Side-chain changes in a nanobody against a DJ-1/PfpI domain protein

The target is a DJ-1/PfpI domain-containing protein from Sphaerotilaceae, possibly a single domain of it. Its binding site joins loops near the N-terminus with C-terminal helices, offering both nonpolar surface and charged side chains.

Target sequence: MNTPTRTVHLYLFEGFADWEAAYAVAGINTPEFQKTPGDWQVKTVAAAGANLTRSMGGLSVMPDIRLSTLFPDDSELLILPGGAGWDKGEHMEAAKKAQEFLDAGKRVAAICGATAGLARLGVLDDRQHTSNALSYLKGVEEYAGSDRYVDEPVVSDRGLLTAGGMSALDFARAIFETLDIYEPDTLEAWYQLNKTGKSAYFAKMAQAAEGR

The binder is a 125-residue nanobody, which starts as: QVQLQESGGGLVQPGGSLRLSCAASGFTFRTINDSWVRQAPGEGREWVSYISIAFGLNYYADSVKGRFTIARDNVKNTLYLLMDSLKSDDTAVYYCARLVLVRVSPTGLKRKYVWGQGTQVTVSS

This is the structural model for those sequences.
Amino acid sequence: MNTPTRTVHLYLFEGFADWEAAYAVAGINTPEFQKTPGDWQVKTVAAAGANLTRSMGGLSVMPDIRLSTLFPDDSELLILPGGAGWDKGEHMEAAKKAQEFLDAGKRVAAICGATAGLARLGVLDDRQHTSNALSYLKGVEEYAGSDRYVDEPVVSDRGLLTAGGMSALDFARAIFETLDIYEPDTLEAWYQLNKTGKSAYFAKMAQAAEGR
Amino acid sequence: QVQLQESGGGLVQPGGSLRLSCAASGFTFRTINDSWVRQAPGEGREWVSYISIAFGLNYYADSVKGRFTIARDNVKNTLYLLMDSLKSDDTAVYYCARLVLVRVSPTGLKRKYVWGQGTQVTVSS
Repeated sequence: MNTPTRTVHLYLFEGFADWEAAYAVAGINTPEFQKTPGDWQVKTVAAAGANLTRSMGGLSVMPDIRLSTLFPDDSELLILPGGAGWDKGEHMEAAKKAQEFLDAGKRVAAICGATAGLARLGVLDDRQHTSNALSYLKGVEEYAGSDRYVDEPVVSDRGLLTAGGMSALDFARAIFETLDIYEPDTLEAWYQLNKTGKSAYFAKMAQAAEGR
Repeated sequence: QVQLQESGGGLVQPGGSLRLSCAASGFTFRTINDSWVRQAPGEGREWVSYISIAFGLNYYADSVKGRFTIARDNVKNTLYLLMDSLKSDDTAVYYCARLVLVRVSPTGLKRKYVWGQGTQVTVSS
């Protein structure tokens, strides 16, 4: 009998910001240094399903499933990357799916423009959160969460993780920490390796792998 | 089952050079990194060098930096340690160690180190 795989879902749409979730999805899909290698996978989800989706950087990606077939019980986390469409009021089906996740006690991670989408639904109003800047969110007419805005790279509150668009590495670290994918010292070494490029942090990761 | 076999050790004068080899055989799901570890008599293990398989990142302990070079021949599945400017305190048994993923069930993976048997390097006048 196979052990159920724990799945993280990445929302895709035309023009999604490639880099914002890239560290996160790579680290979830790459088992080598994880606590329990083989337990995790990433699946991609889009509103229309099997239509080719082009990223902001011009990468062509075929989504794995349609958004309408995604339910909270199927997932450990829904990731909402940024992109220009959020500012135009697009992607509200994905924002509503995220609200459904949170209402079911499941996790959501939103970065950059995706935080504006959540703001339009009032999701941020009673949670600690962050974004590109407070002034960016104040541009959303429906937003009433200013007194809960925290000026940090990443903020987590009751299953919702939010980040500014320039904080992709911190976003990934917070996701791994929340999902408990890596031992703490392995995660810190991973973070420092990717932040600094210094190979001594790779050696720390390799040594930690034997220590359990 | 992965097995590692070191060779190339021996007796050498200070200032001399040696090349250690580590041949790998057997089955593995995935190799993560290779390393060289040494142990002098009465001492703990010292990790002297690592090489990442996927990223090509190399690490050297301060005690050997600039004198030792780790290299991997992926076609031959062989790890090397080129040791130059050898000193008496490089005398030790040298082990290769491979960090691998092994499949323990249809969907389950486990990470483990596989160790070679060791090869003696003696630096003495």

All structures and outcomes here are computed rather than measured, with each shift in binding reflecting how a structure prediction model rates that variant's interface. Numbering runs sequentially along each chain and follows no antibody scheme. Changes are always made in the binder, and each trial is compared with the baseline, the best design so far.

Trial 1. Provided Ile32→Arg/Ile51→Tyr is present, the binder's hold on the target is predicted to loosen. In the baseline, Ile32 of CDR1 rests against target Glu32 and Phe33, while Ile51 of CDR2 has no steady target contact. Arginine might seem a natural partner for the glutamate, but the variant cannot be placed reliably. Either larger side chain could be disturbing its loop, and the starting design remains the baseline.

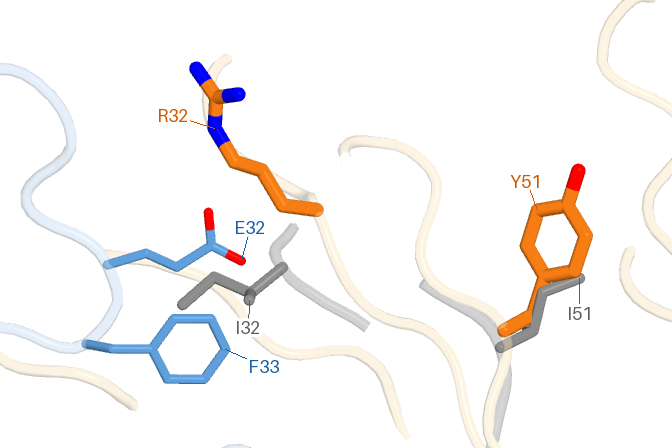
Ile32→Arg/Ile51→Tyr with target Glu32 and Phe33, showing old side chains in gray, new ones in orange and target residues in blue. These views use one predicted model apiece and draw its polar contacts as dashes; some don't hold up in repeat predictions, and the text doesn't count them.

Trial 2. As long as Ser52→Gly/Tyr59→Lys is included, the binder is expected to fall far short of the baseline. Both CDR2 residues normally meet a target helix, Ser52 at Phe202 and Tyr59 at Ala200 and Ala203. No dependable binding mode emerges for the variant. Glycine may slacken the loop, and a charged lysine is plausibly a poor substitute for a ring covering alanines.

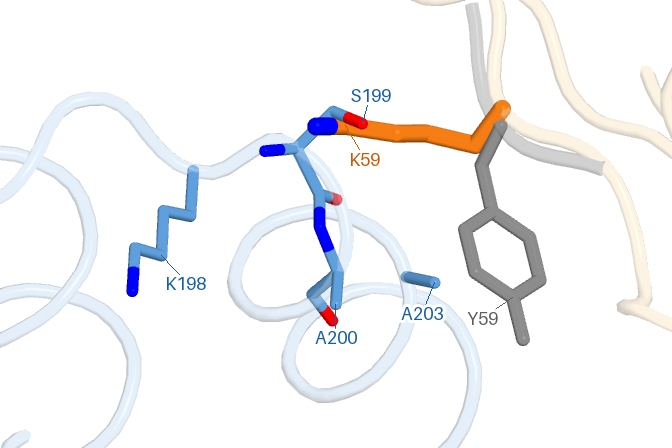
Tyr59→Lys, laid onto the baseline's pose, with target Lys198, Ser199, Ala200 and Ala203.

Trial 3. The prediction flags Tyr59→Gln/Tyr113→Val as probably much looser than the baseline. Binder position 59 again gives up its ring, and so does Tyr113 in CDR3, which lies against target Glu210 and hydrogen-bonds to the backbone of target Ala206. The new complex is too uncertain to read. Polar glutamine may suit the alanine patch poorly, though valine could share the blame.

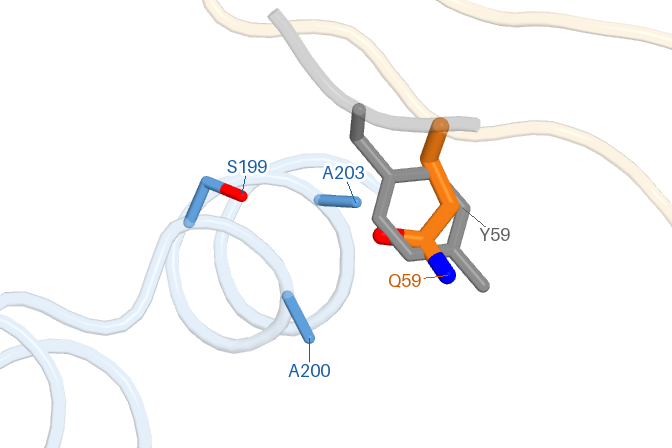
Tyr59→Gln with target Ser199, Ala200 and Ala203.

Trial 4. With Asn33→Tyr/Ala54→Leu present, the modelled hold tightens greatly, and this variant becomes the baseline. In CDR1, Asn33 touches only target Phe202, whereas tyrosine spans target Phe33, Phe202 and Ala206 and hydrogen-bonds to the Ala206 backbone. In CDR2, leucine reaches target Thr30 and Phe33, where alanine has no steady contact. Binder Tyr50 and Phe55 also gain contact with target Phe202 and Leu193, respectively, although binder Asn58 loses its backbone hydrogen bond to target Ser199. The larger side chains seem to fill space around the two phenylalanines, but their contributions cannot be separated.

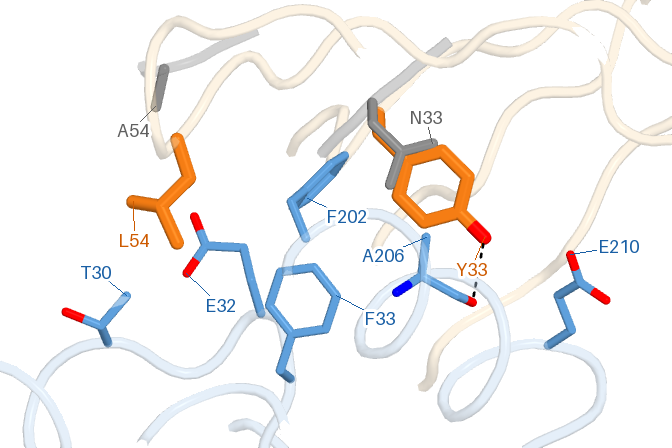
Asn33→Tyr/Ala54→Leu with target Thr30, Glu32, Phe33, Phe202, Ala206 and Glu210.

Trial 5. As long as it carries Ile32→Gln/Leu109→Val, the binder is predicted to underperform the baseline badly. Leu109 in CDR3 nestles against target Pro31, Pro37 and Gly38, with a backbone-to-backbone hydrogen bond to Pro37. Shorter valine may not fill that space, while glutamine brings a polar group to the position beside target Phe33. Without a trustworthy pose, both explanations remain conjecture.

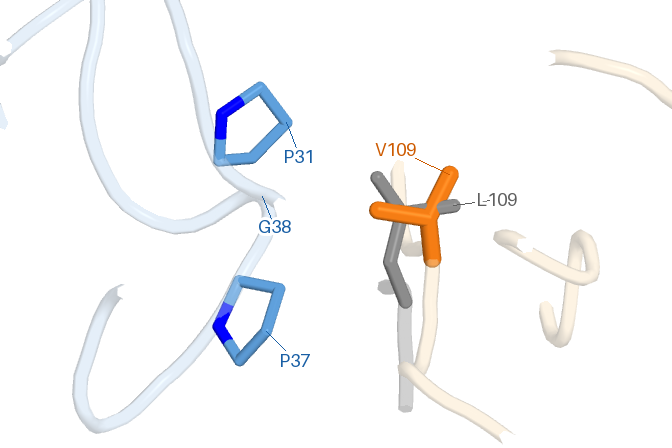
Leu109→Val with target Pro31, Pro37 and Gly38.

Trial 6. Asn58→Thr/Ser105→Thr is flagged as probably far looser in the prediction. In CDR2, Thr58 turns a glancing contact with target Ser199 into a backbone hydrogen bond, while in CDR3, Thr105 loses serine's faint touch on target Asn2. Elsewhere, binder Tyr50 leaves target Phe202 and Ala203, and binder Leu54 leaves target Thr30. The added hydrogen bond apparently cannot make up for the lost packing.

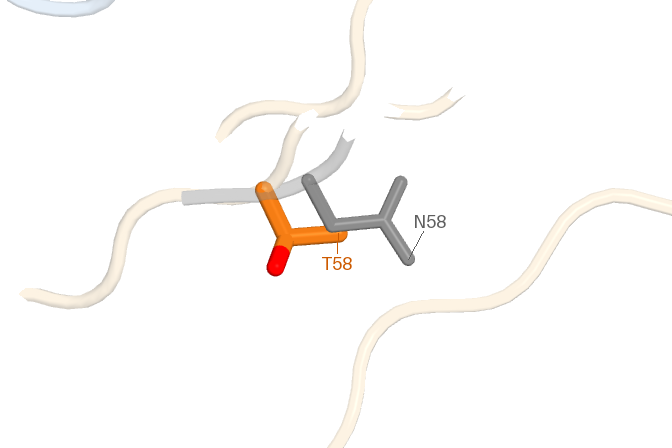
Asn58→Thr, with no target residue close enough to be drawn.

Trial 7. Provided Ser52→Leu/Ser105→Tyr is present, the computed hold weakens. Leu52 meets target Phe202 just as serine does, and Tyr105 finds no steady partner. Meanwhile, binder Leu54 comes away from target Thr30 and Phe33, and binder Phe55 from target Leu193. Extra bulk at position 52 may displace its CDR2 neighbours, so a nonpolar patch need not reward a larger nonpolar residue.

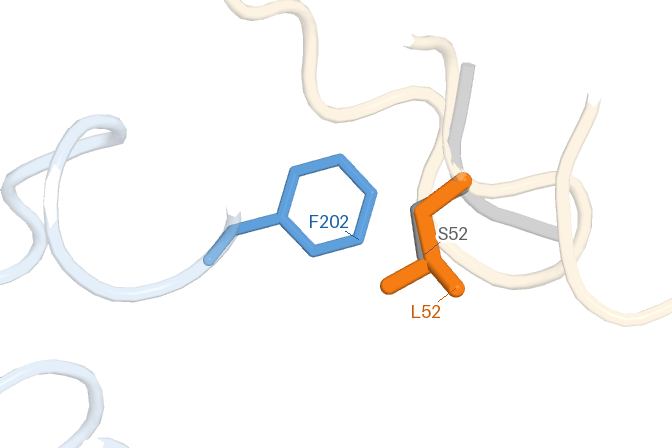
Ser52→Leu with target Phe202.

Trial 8. With Tyr50→Phe/Ser52→Thr included, the binder is expected to trail the baseline by a wide margin. Tyr50 of CDR2 covers target Phe202, Ala203 and Ala206, and binder Ser52 shares Phe202. The changes only remove a hydroxyl and add a methyl, yet the variant has no convincing placement. This suggests a closely fitted region, though the contacts do not explain so large a loss.

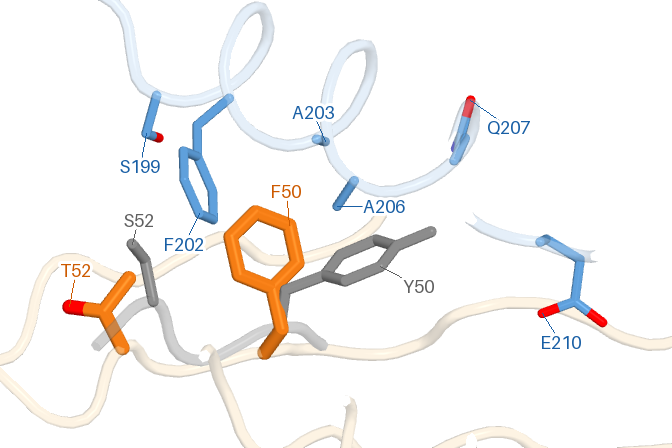
Tyr50→Phe/Ser52→Thr with target Ser199, Phe202, Ala203, Ala206, Gln207 and Glu210.

Trial 9. The prediction marks Tyr50→Asn/Ser105→Thr as probably looser than the baseline. Asn50 trades the ring's broad contact with the helix for a hydrogen bond to target Gln207, while Thr105 still only grazes target Asn2. Binder Asn58 regains its bond to target Ser199, but binder Tyr33 loses its bond to target Ala206, and binder Leu54 slips off target Thr30. Once more, polar contacts seem a poor exchange for packing.

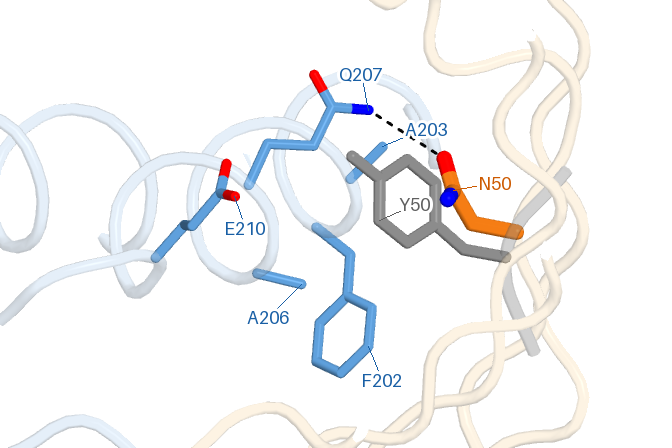
Tyr50→Asn with target Phe202, Ala203, Ala206, Gln207 and Glu210.

Trial 10. Provided Ile32→Gly/Tyr113→Leu is present, the hold is predicted to tighten, and both changes enter the baseline. Gly32 merely brushes target Glu32, Phe33 and Phe202, and Leu113 keeps tyrosine's contact with target Glu210. The gains lie elsewhere: binder Arg30 meets target Pro31, binder Leu99 meets target Phe33, and binder Arg111 hydrogen-bonds to the backbone of target Ala209. Smaller side chains may let CDR1 and CDR3 settle differently, at the price of binder Tyr33's bond to target Ala206 and binder Leu109's contact with target Pro31.

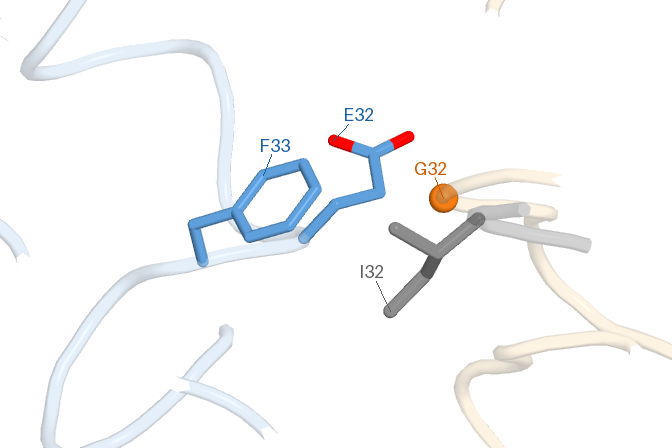
Ile32→Gly with target Glu32 and Phe33.

Trial 11. As long as Leu101→Tyr/Leu113→Ile is included, modelled binding falls far below the baseline. Leu101 of CDR3 fits against target Pro31, Glu32 and Pro37, and binder Leu113 against target Glu210. The variant's position on the target is unresolved. Tyrosine may be too large for the space by the prolines, or position 113 may dislike branching near the backbone, a feature isoleucine shares with the valine of trial 3.

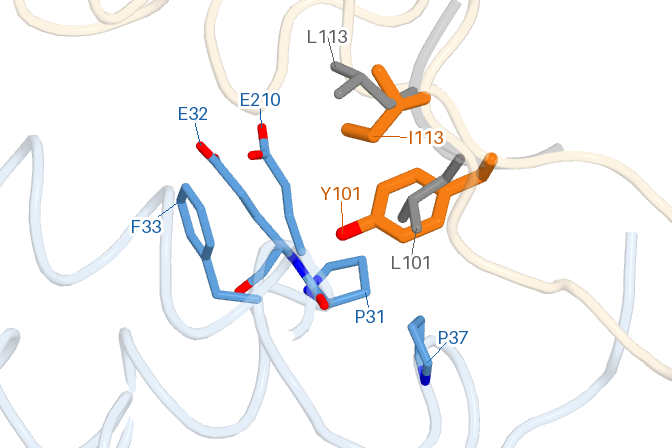
Leu101→Tyr/Leu113→Ile with target Pro31, Glu32, Phe33, Pro37 and Glu210.

Trial 12. The prediction flags Leu57→Ile/Arg103→Gln as probably tighter, and the pair is carried forward. In CDR2, Ile57 keeps leucine's contacts with target Leu193 and Phe202 and adds Ser199. In CDR3, Gln103 preserves arginine's packing and hydrogen bond at target Met1 but lets go of Asn2. Binder Tyr33 and Leu99 now lie against target Glu210, and Tyr33 hydrogen-bonds to target Arg212, while binder Leu54 and Leu113 lose target Phe33 and Glu210, respectively. The benefit may come from a subtle refitting that retains each position's main contacts.

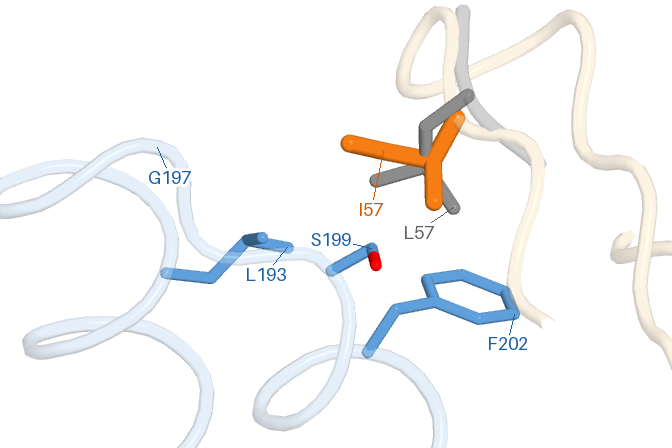
Leu57→Ile with target Leu193, Gly197, Ser199 and Phe202.

Trial 13. With Tyr33→Leu/Arg111→His present, the hold is expected to loosen sharply. Binder Tyr33 now combines aromatic packing with hydrogen bonds to target Glu210 and Arg212, which a leucine side chain cannot form. Arg111 of CDR3 bonds to the target backbone at Glu32, Gln34 and Ala209, tying loop to helix. Histidine is probably too short for that bridge, although there is no reliable pose to confirm it.

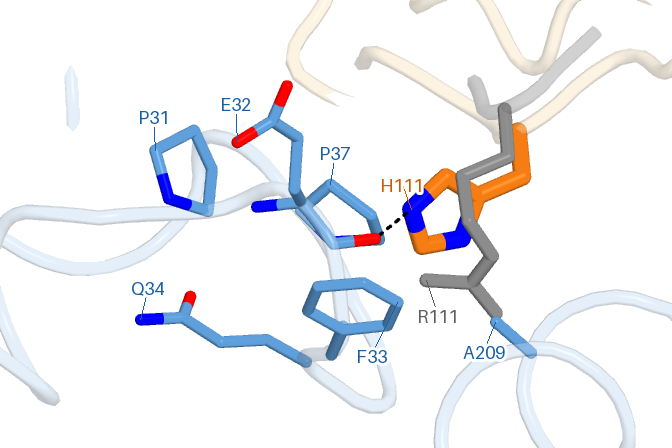
Arg111→His with target Pro31, Glu32, Phe33, Gln34, Pro37 and Ala209.

Trial 14. As long as it carries Tyr33→Arg/Leu109→Met, the binder is predicted to lag far behind the baseline. Arginine could in principle pair with target Glu210, but it would put a positive charge near target Phe33, Phe202 and Arg212. Methionine stays nonpolar, yet may match the target's Pro37 loop less well than branched leucine. Both are inferences from the old contacts, since the new arrangement is uncertain.

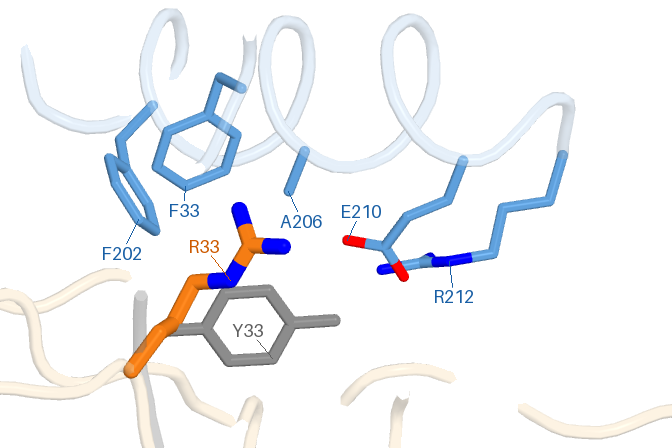
Tyr33→Arg, laid onto the baseline's pose, with target Phe33, Phe202, Ala206, Glu210 and Arg212.

Trial 15. Leu109→Tyr/Arg111→Gln registers in the prediction as probably far looser than the baseline. Both original CDR3 residues press on target Pro37, and without them no credible complex is found. Tyrosine may crowd the target loop, while shorter, neutral glutamine is unlikely to reproduce arginine's reach across the backbone carbonyls.

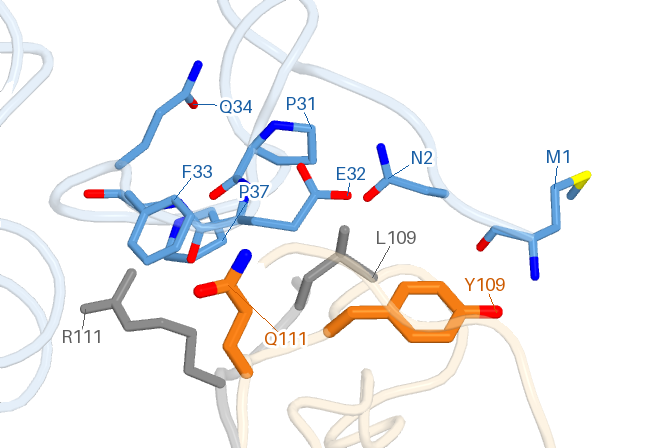
Leu109→Tyr/Arg111→Gln, laid onto the baseline's pose, with target Met1, Asn2, Pro31, Glu32, Phe33, Gln34 and Pro37.

Trial 16. Provided Arg30→Met/Leu109→Gln is present, the computed hold weakens greatly. Arg30 of CDR1 touches target Pro31 and forms a salt bridge with target Glu32, whereas methionine makes no lasting contact. Gln109 stays against target Pro37 and Gly38 but loses Asn2, Pro31 and the backbone hydrogen bond. Binder Tyr33 also loses its bond to target Arg212. Giving up both charge pairing and close fit on one target loop plausibly explains the drop.

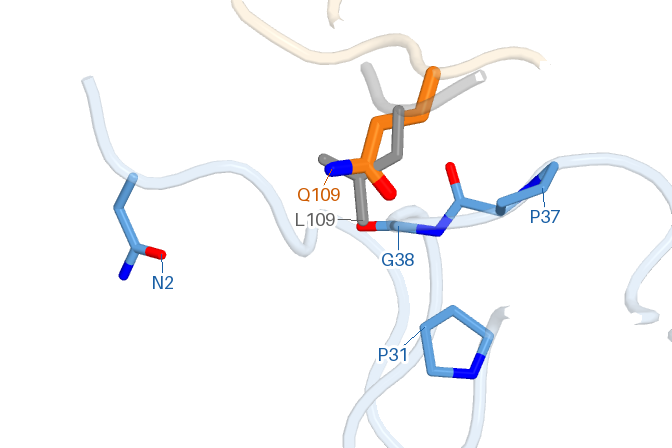
Leu109→Gln with target Asn2, Pro31, Pro37 and Gly38.

The best design overall is that of trial 12, which carries Ile32→Gly/Asn33→Tyr/Ala54→Leu/Leu57→Ile/Arg103→Gln/Tyr113→Leu. Its predicted binding is far better than that of the start, and its interface is modelled with confidence.

Final sequence: QVQLQESGGGLVQPGGSLRLSCAASGFTFRTGYDSWVRQAPGEGREWVSYISILFGINYYADSVKGRFTIARDNVKNTLYLLMDSLKSDDTAVYYCARLVLVQVSPTGLKRKLVWGQGTQVTVSS

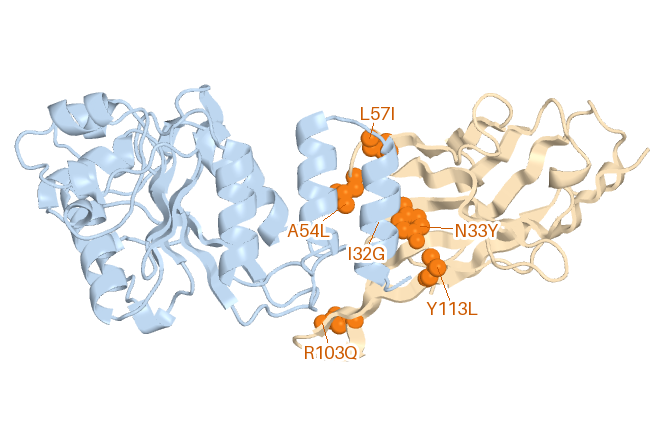
The whole final complex, with the target in pale blue, the binder in pale orange and the side chains that differ from the start as orange spheres.

What this target wants has to be inferred with care, because every trial alters two positions. At the centre, the predictions favor aromatic and nonpolar cover for target Phe33, Phe202 and the surface around them. Binder Tyr33 supplies both a ring and a hydrogen-bonding tip, Tyr50 and Tyr59 lie over the helix's alanines, and Leu54, Phe55 and Ile57 extend the packing. The favored binder also has a small serine at 52, glycine at 32 together with leucine at 113, and a hydrogen-bonding glutamine at 103.

Along the target loop from Pro31 to Gly38, the predictions favor leucines at binder positions 101 and 109 against the prolines, an arginine at 30 to pair with target Glu32, and another at 111 to bridge the backbones of loop and helix. They disfavor variants that replace those residues, swap out the tyrosines at 33, 50 or 59, resize position 52, or gain a hydrogen bond at the expense of broad packing.